# Side-chain replacements in a minibinder for a SufBD core domain protein

The target was a SufBD core domain-containing protein from Eubacteriales, part of the SUF system for iron-sulfur cluster assembly. Its binding site consisted mainly of exposed β-strand edges and the loops beside them.

Target sequence: MDTAQIGGIDDTKRYTKFVCGAGAEAVITERLMTDGDQKATSEMDIILDGEDSKGRVISRSVAKGNSSQLFYPRMTGNTKCFGHVQCDSIIMGSAKIRSIPEIAANSTEAQLIHEAAIGKIAGDQLLKLETLGLTEEEAEDRILKGFLA

Starting minibinder, 92 residues: SLPDYELRARARLDDDDALRIVEVLELGGTTIKVPHIVRGFELAPQEFRFRVEDGLFLETTVSNAEEVRVRFVRRDDDGVEVLEDRVVPIRR

Folding the sequences together gives this model.
């Protein structure tokens, strides 16, 4: 399941709920870009309810300008299962990103992993593209589009 | 009724700039382990919440390379009761 918000002008709120049954695997990918004064909120409830279920949340977000993002991924493991919440973000300008992942392991056999990374555009990647003839803006746009692809 | 509990936590910053946090909560004879892997916390504070049961949480905050803050709390609609507030040094 894929969701995306790129290039909009309005504030947004999104809620996603998914229940993963026995032997099933769910991958939920969220891609978000905000700019200007936009505010975006996303909440998720991912429930690993069947034995040997697997769940992954992959969130990639870019916040530019003075925009702000709030992300509440919640993952609950109710039986033998594997879950992974990964929230990766790029912050530019005066923008803010707040991610508050929540994990509940209701079984000792539930393996739930949280991972997060916040970064900036890598300088060597930017320089490489500029050497090929792109302006700084063109190089940034290409890097961000690749990050959000 | 909250049963007797014990909270332990360790934090280590690895060579690949990954901060690895392991929190262990002993509660009423049950052992709960909560691992986290975090990068880039200098750019924005990182927050995590582990739900022990309805209204009962382990809340972890990283905002610098020196320490991790772990709070064991009870939350309802009107407030937060802090049961334990622990500062955990980060080892390199």
């Amino acid at each position: 399941m894929d969701t995306a918000q790129i290039g909009g002008i309005d504030d947004t709120k999104r809620y996603t709920k998914f229940v993963c049954g026995a032997g099933a695997e769910a991958v939920i990918t969220e891609r978000l870009m905000t700019d200007g004064d936009q505010k975006a909120t996303s909440e998720m409830d991912i429930i690993l309810d069947g034995e040997d279920s697997k769940g992954r949340v992959i969130s990639r977000s870019v916040a530019k300008g003075n925009s702000s993002q709030l992300f509440y991924p919640r993952m609950t493991g109710n039986t033998k299962c594997f879950g992974h919440v990964q929230c990766d973000s790029i912050i530019m300008g005066s923008a803010k990103i707040r991610s508050i992942p929540e994990i509940a392991a209701n079984s000792t056999e539930a393996q739930l992993i949280h991972e997060a990374a916040i970064g900036k555009i890598a300088g060597d990647q930017l320089l490489k593209l500029e050497t090929l003839g792109l302006t700084e803006e063109e190089a940034e746009d290409r890097i961000l589009k690749g990050f959000l692809a | 009724s909250l049963p007797d509990y014990e909270l332990r936590a360790r934090a280590r910053l690895d060579d690949d700039d990954a901060l690895r946090i392991v929190e262990v909560l002993e509660l009423g004879g049950t052992t709960i382990k909560v691992p986290h892997i975090v990068r880039g916390f200098e750019l924005a504070p990182q927050e995590f919440r582990f739900r022990v049961e309805d209204g009962l949480f382990l809340e972890t905050t990283v905002s610098n390379a020196e320490e991790v803050r772990v709070r064991f709390v009870r939350r309802d609609d009107d407030g937060v009761e802090v049961l334990e507030d622990r500062v955990v040094p980060i080892r390199r």

In the starting design, binder strand 3 made backbone hydrogen bonds with target H114, A116 and I118, while binder strand 4 did the same with target P101 and I103. Every structure and binding outcome here was computed, and nothing was measured. Each step made one or more replacements in the parent, the best design up to that point.

## Step 1: T30R+V34A

Binder T30 and V34 lay in strand 3, and neither had a steady contact with the target. Predicted affinity was higher with both replaced, and the variant became the parent. The new residues made no steady contact either, but nearby binder H36 now packed against target H114. The benefit may have been indirect, and it could not be assigned to either replacement.

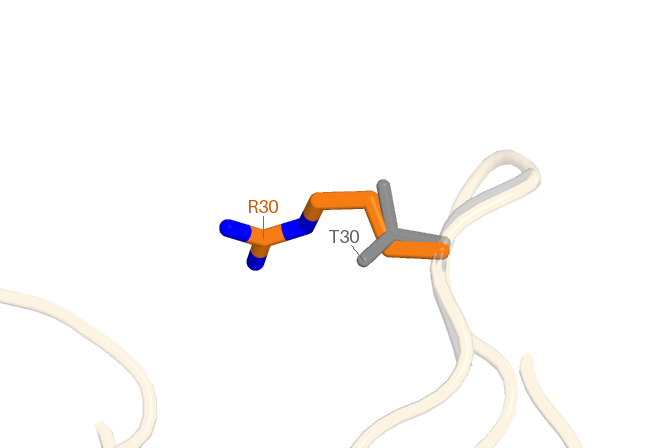
T30R, with the old side chain in gray and the new in orange; target residues, blue in close-ups, are too distant to appear here. Dashes in these pictures mark polar contacts in a single prediction; the description keeps to bonds found in a majority of the models.

## Step 2: R39V+L43K

Binder R39, in strand 3, paired its backbone with target A116 and I118 and rested on A117. Binder L43, in the following loop, lay against target I118, G119 and K120. The variant scored far below the parent, and no reliable complex was predicted. Lysine may have been repelled by target K120, or valine may have supported the strand pairing less well than arginine.

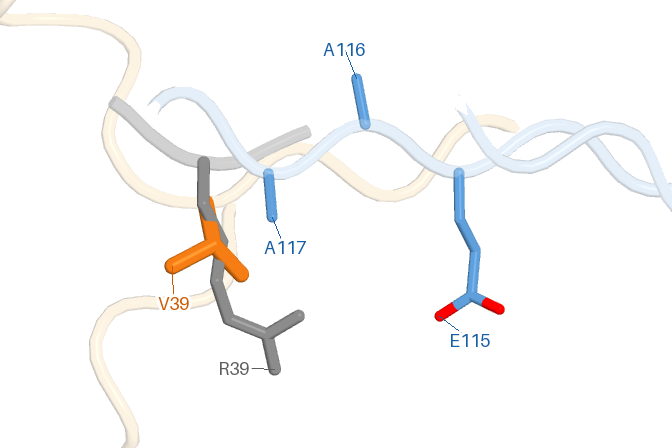
R39V beside target E115, A116 and A117.

## Step 3: Q46Y

In strand 4, binder Q46 packed against target I118. Tyrosine here gave a lower predicted affinity. It hydrogen-bonded to target H114 and packed against H114 and A116, while binder F48 gained contact with target I103. However, binder H36 lost its hold on H114, and binder R49 lost its salt bridge to target E102. The new ring apparently displaced interactions worth more than those it added.

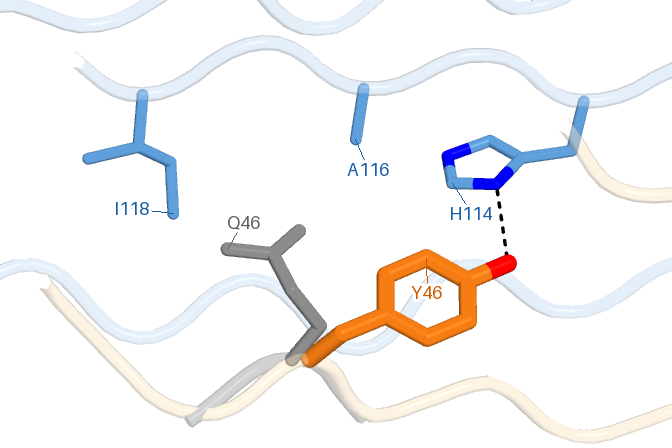
Q46Y with target H114, A116 and I118.

## Step 4: E47R

Binder E47, in strand 4, formed a salt bridge with target R98 and packed against R98 and I100. Predicted affinity was much lower after the replacement, and the binder could not be placed with confidence. Reversing the charge probably turned attraction to R98 into repulsion.

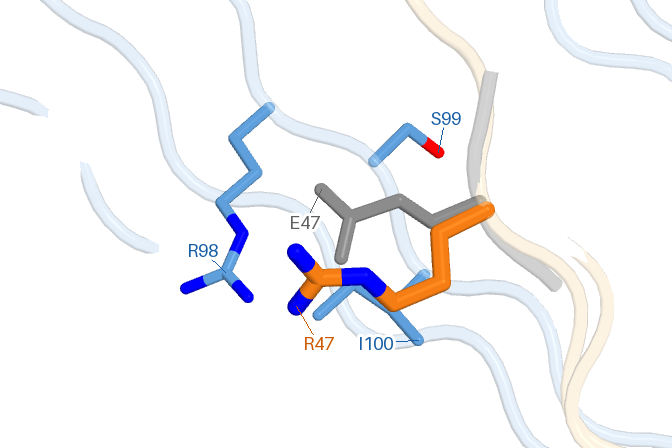
E47R, laid onto the parent's pose, with target R98, S99 and I100.

## Step 5: V38Y+R51M

Binder V38, in strand 3, only grazed target H114 and A116. Binder R51, in strand 4, hydrogen-bonded to target T76, formed a salt bridge with E102, packed against E102 and A104, and paired its backbone with I103. The variant scored far below the parent and had no dependable binding geometry. Methionine cannot reproduce arginine's polar side-chain contacts, which was a plausible cause, although crowding by tyrosine could also have contributed.

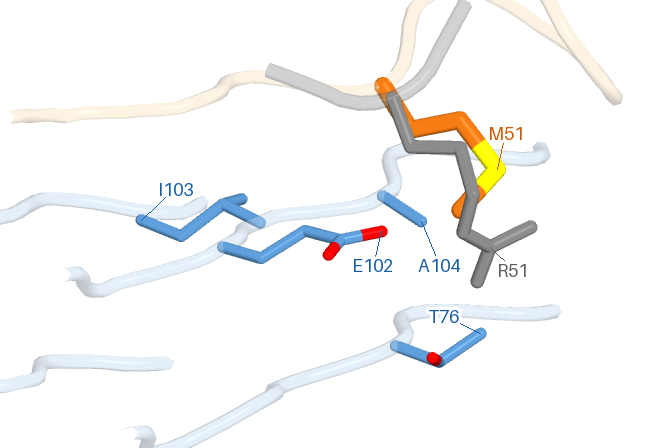
R51M near target T76, E102, I103 and A104.

## Step 6: E47R+F57I

Binder E47, the partner of target R98, again became arginine. Alongside it, isoleucine replaced binder F57, a strand 5 residue that brushed target E102. Predicted affinity was far lower, with no well-defined complex. Since E47R alone had done much the same, the charge reversal was a sufficient explanation, and F57I evidently did not compensate.

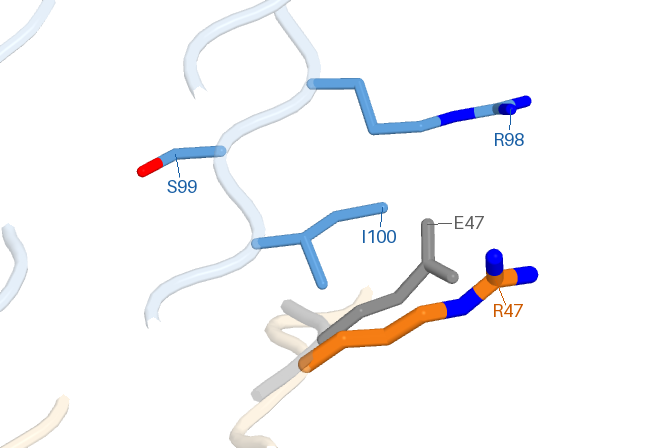
E47R beside target R98, S99 and I100.

## Step 7: L43V+V87R

Binder loop residue L43 lay against target I118, G119 and K120, whereas binder V87, in strand 7, had no persistent target contact. This variant scored above the parent and was carried forward. V43 kept the same partners, R87 stayed off the interface, and binder A44 gained packing against target I118. The shorter side chain may have let the loop settle closer, though neither replacement was tested alone.

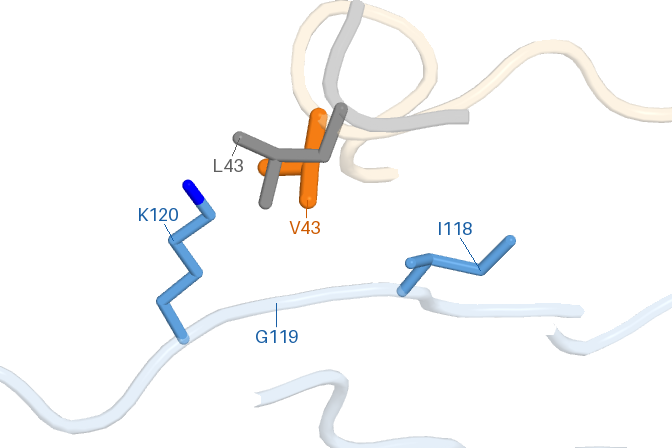
L43V with target I118, G119 and K120.

## Step 8: H36L+R51H

Binder H36, in strand 3, hydrogen-bonded to target H114, and binder R51 engaged target T76, E102, I103 and A104. Replacing both left predicted affinity much lower.

L36 packed against H114 without a hydrogen bond. H51 retained the packing and backbone pairing but lost the bond to T76 and the salt bridge to E102. A salt bridge from binder R39 to target E115 and packing of binder F48 against target A116 appeared, but did not make up the difference. This suggested that the lost polar contacts mattered at one or both positions.

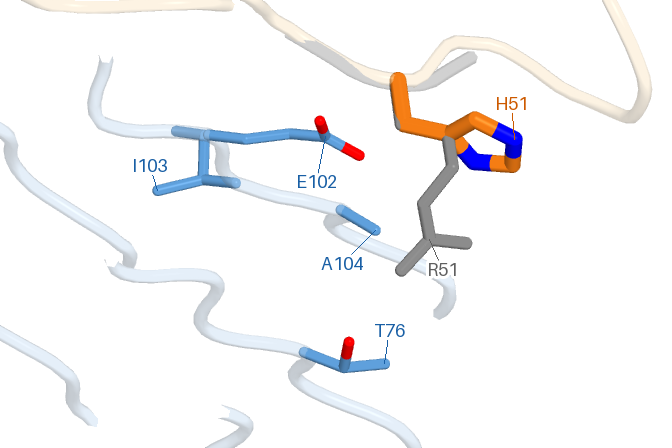
R51H among target T76, E102, I103 and A104.

## Step 9: F50V

The ring of binder F50, in strand 4, rested on target I103 and A105. With valine, predicted affinity was higher, and this design became the parent. V50 packed against I103 alone, so the contacts did not explain the gain. Valine's strong preference for β-strands may have helped.

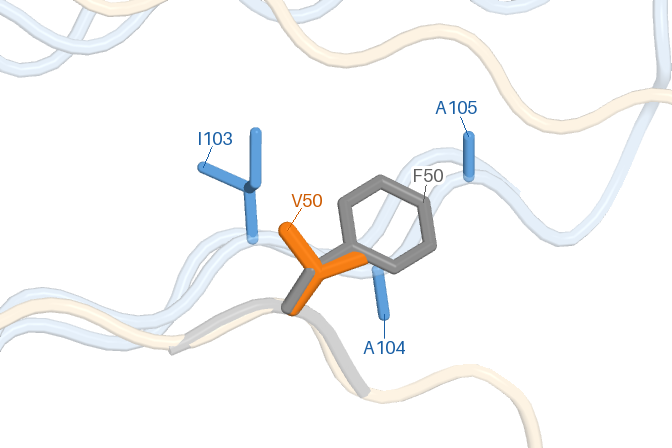
F50V next to target I103, A104 and A105.

## Step 10: F48W+V50I

On the same face of strand 4, binder F48 packed against target H114 and binder V50 against target I103. The variant scored about level with the parent, which was retained. W48 reached target P101 as well as H114, while I50 made only glancing contact with I103. A gain and a loss may have cancelled, or both changes may have been neutral.

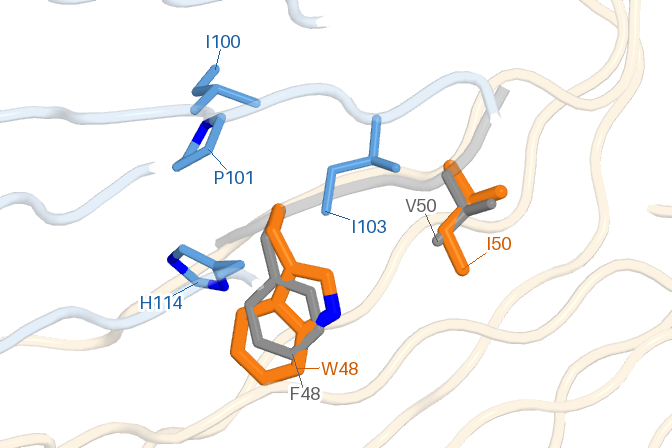
F48W+V50I with target I100, P101, I103 and H114.

## Step 11: E47Y+F48W

Binder E47 bridged to target R98 and rested on I100, and binder F48 lay against target H114. This pair of replacements scored far below the parent. W48 again contacted P101 and H114, but Y47 had no salt bridge and only skimmed target S99, I100 and P101. Because tryptophan had been tolerated in step 10, loss of the glutamate was the likelier cause. Simply avoiding a positive charge at position 47 seemed insufficient.

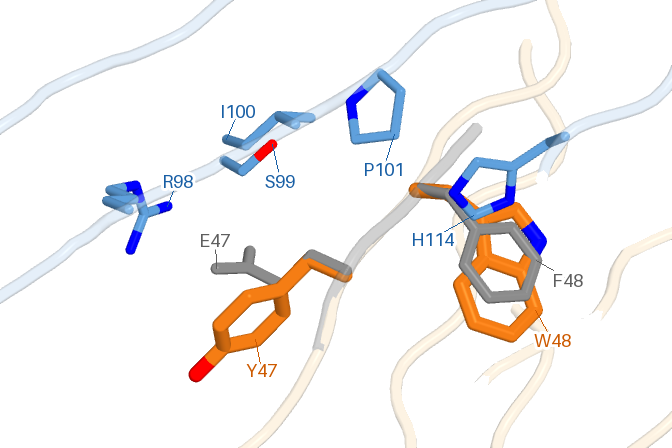
E47Y+F48W with target R98, S99, I100, P101 and H114.

## Step 12: A44V+R51E

Binder A44 packed against target I118 from the loop, while binder R51 held target T76 and E102 through its side chain. Predicted affinity was far lower for the variant, and its placement on the target was uncertain. Glutamate facing E102 would be expected to cause repulsion, although the larger valine might also have crowded the loop.

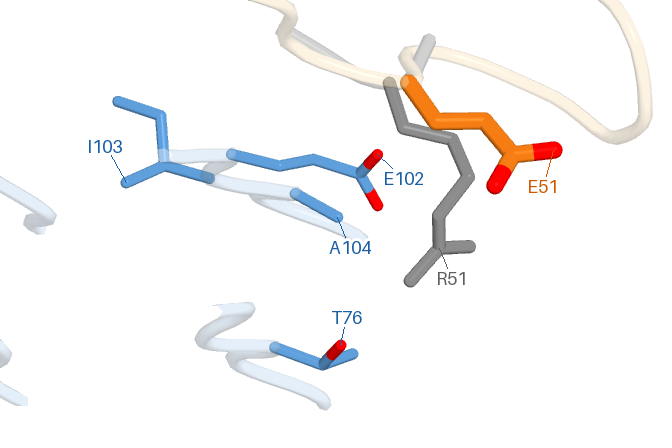
R51E, laid onto the parent's pose, with target T76, E102, I103 and A104.

## Step 13: V38L

Binder V38 made only marginal contact with target H114 and A116. Leucine left predicted affinity essentially unchanged and was not kept. It touched the same residues just as lightly, so its extra length apparently added no useful packing.

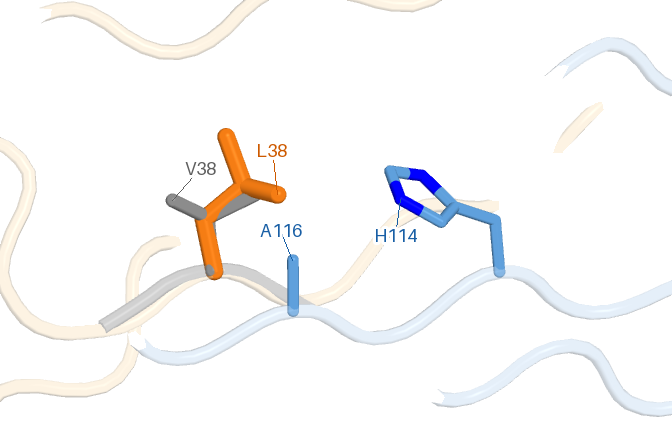
V38L near target H114 and A116.

## Step 14: P45D

Binder P45, in the loop before strand 4, grazed target I118. The variant scored about the same as the parent and did not replace it. D45 had no steady target contact, while binder F48 gained packing against target P101. The side chain at position 45 seemed to contribute little to the interface.

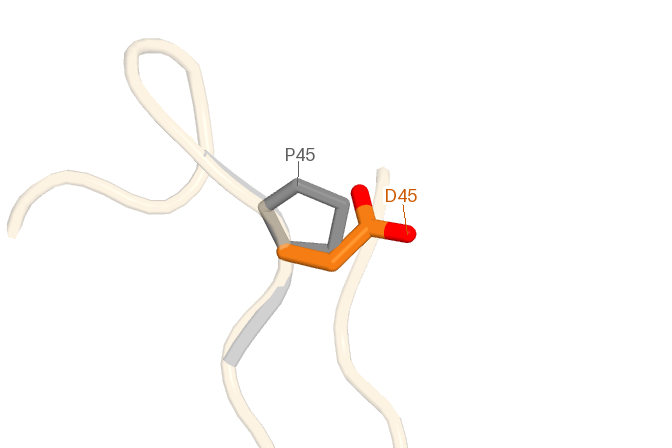
P45D, with no target residue near enough to be drawn.

## Step 15: L2D+V43N

Binder L2, in the N-terminal loop, had no lasting target contact, and binder V43 lay against target I118, G119 and K120. Predicted affinity hardly changed, and the parent stood. D2 remained off the interface, while N43 kept the packing and added a hydrogen bond to the backbone of I118. The cost of removing water from the amide may have offset that bond.

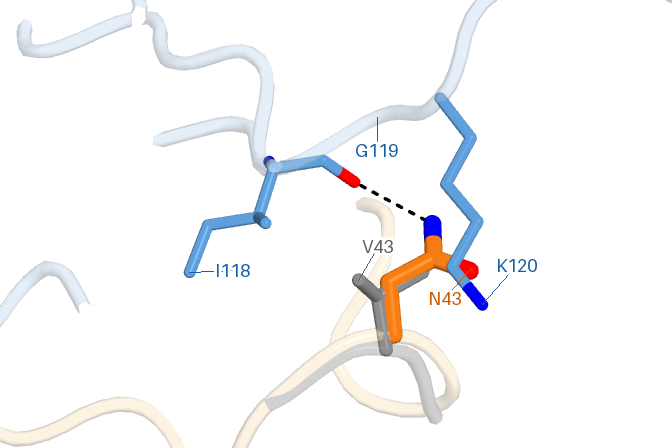
V43N beside target I118, G119 and K120.

## Step 16: I37V+R49E

Binder I37, in strand 3, paired its backbone with target H114 and A116 and rested on E115. Binder R49, in strand 4, paired with target P101 and I103, packed against I100 and E102, and formed a salt bridge with E102. The variant scored far below the parent and yielded no trustworthy complex. Repulsion between the new glutamate and E102 was the likely reason, but an effect of I37V could not be excluded.

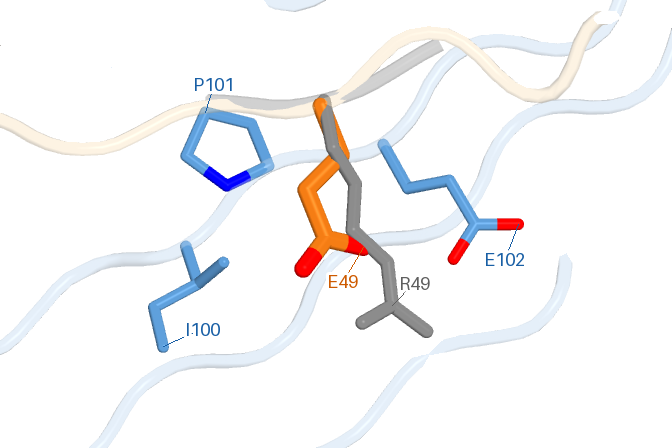
R49E with target I100, P101 and E102.

## The final design: T30R+V34A+L43V+F50V+V87R

The best design was that of step 9, which also carried the replacements from steps 1 and 7. Its predicted affinity was much higher than that of the starting design, and its interface was modelled with confidence.

Final sequence: SLPDYELRARARLDDDDALRIVEVLELGGRTIKAPHIVRGFEVAPQEFRVRVEDGLFLETTVSNAEEVRVRFVRRDDDGVEVLEDRRVPIRR

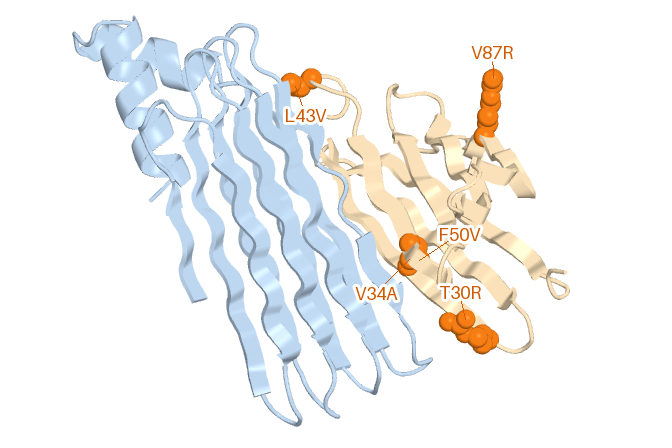
The final complex, with the target in pale blue, the binder in pale orange and side chains that differ from the start as orange spheres.

## What the predictions favored

The predictions favored a binder that paired backbones with both target strand edges, through I37 and R39 (with P35) in strand 3 and through R49 and R51 in strand 4. Along strand 4 they favored complementary charges: glutamate at binder position 47 facing target R98, and arginines at 49 and 51 around target E102. Every variant that removed or reversed one of these charges scored far below its parent, although only E47R was tested alone.

Around target H114, the preferred arrangement had a hydrogen-bonding histidine at binder position 36 and an aromatic ring at 48. Tyrosine at 46, which appeared to compete for H114, was best avoided. Valine was preferred to phenylalanine at binder position 50, against target I103. Compact residues at binder positions 43 and 44 suited the surface around target I118, with valine or asparagine accepted at 43. Leucine at binder position 38 and aspartate at 45 were tolerated but brought no predicted gain.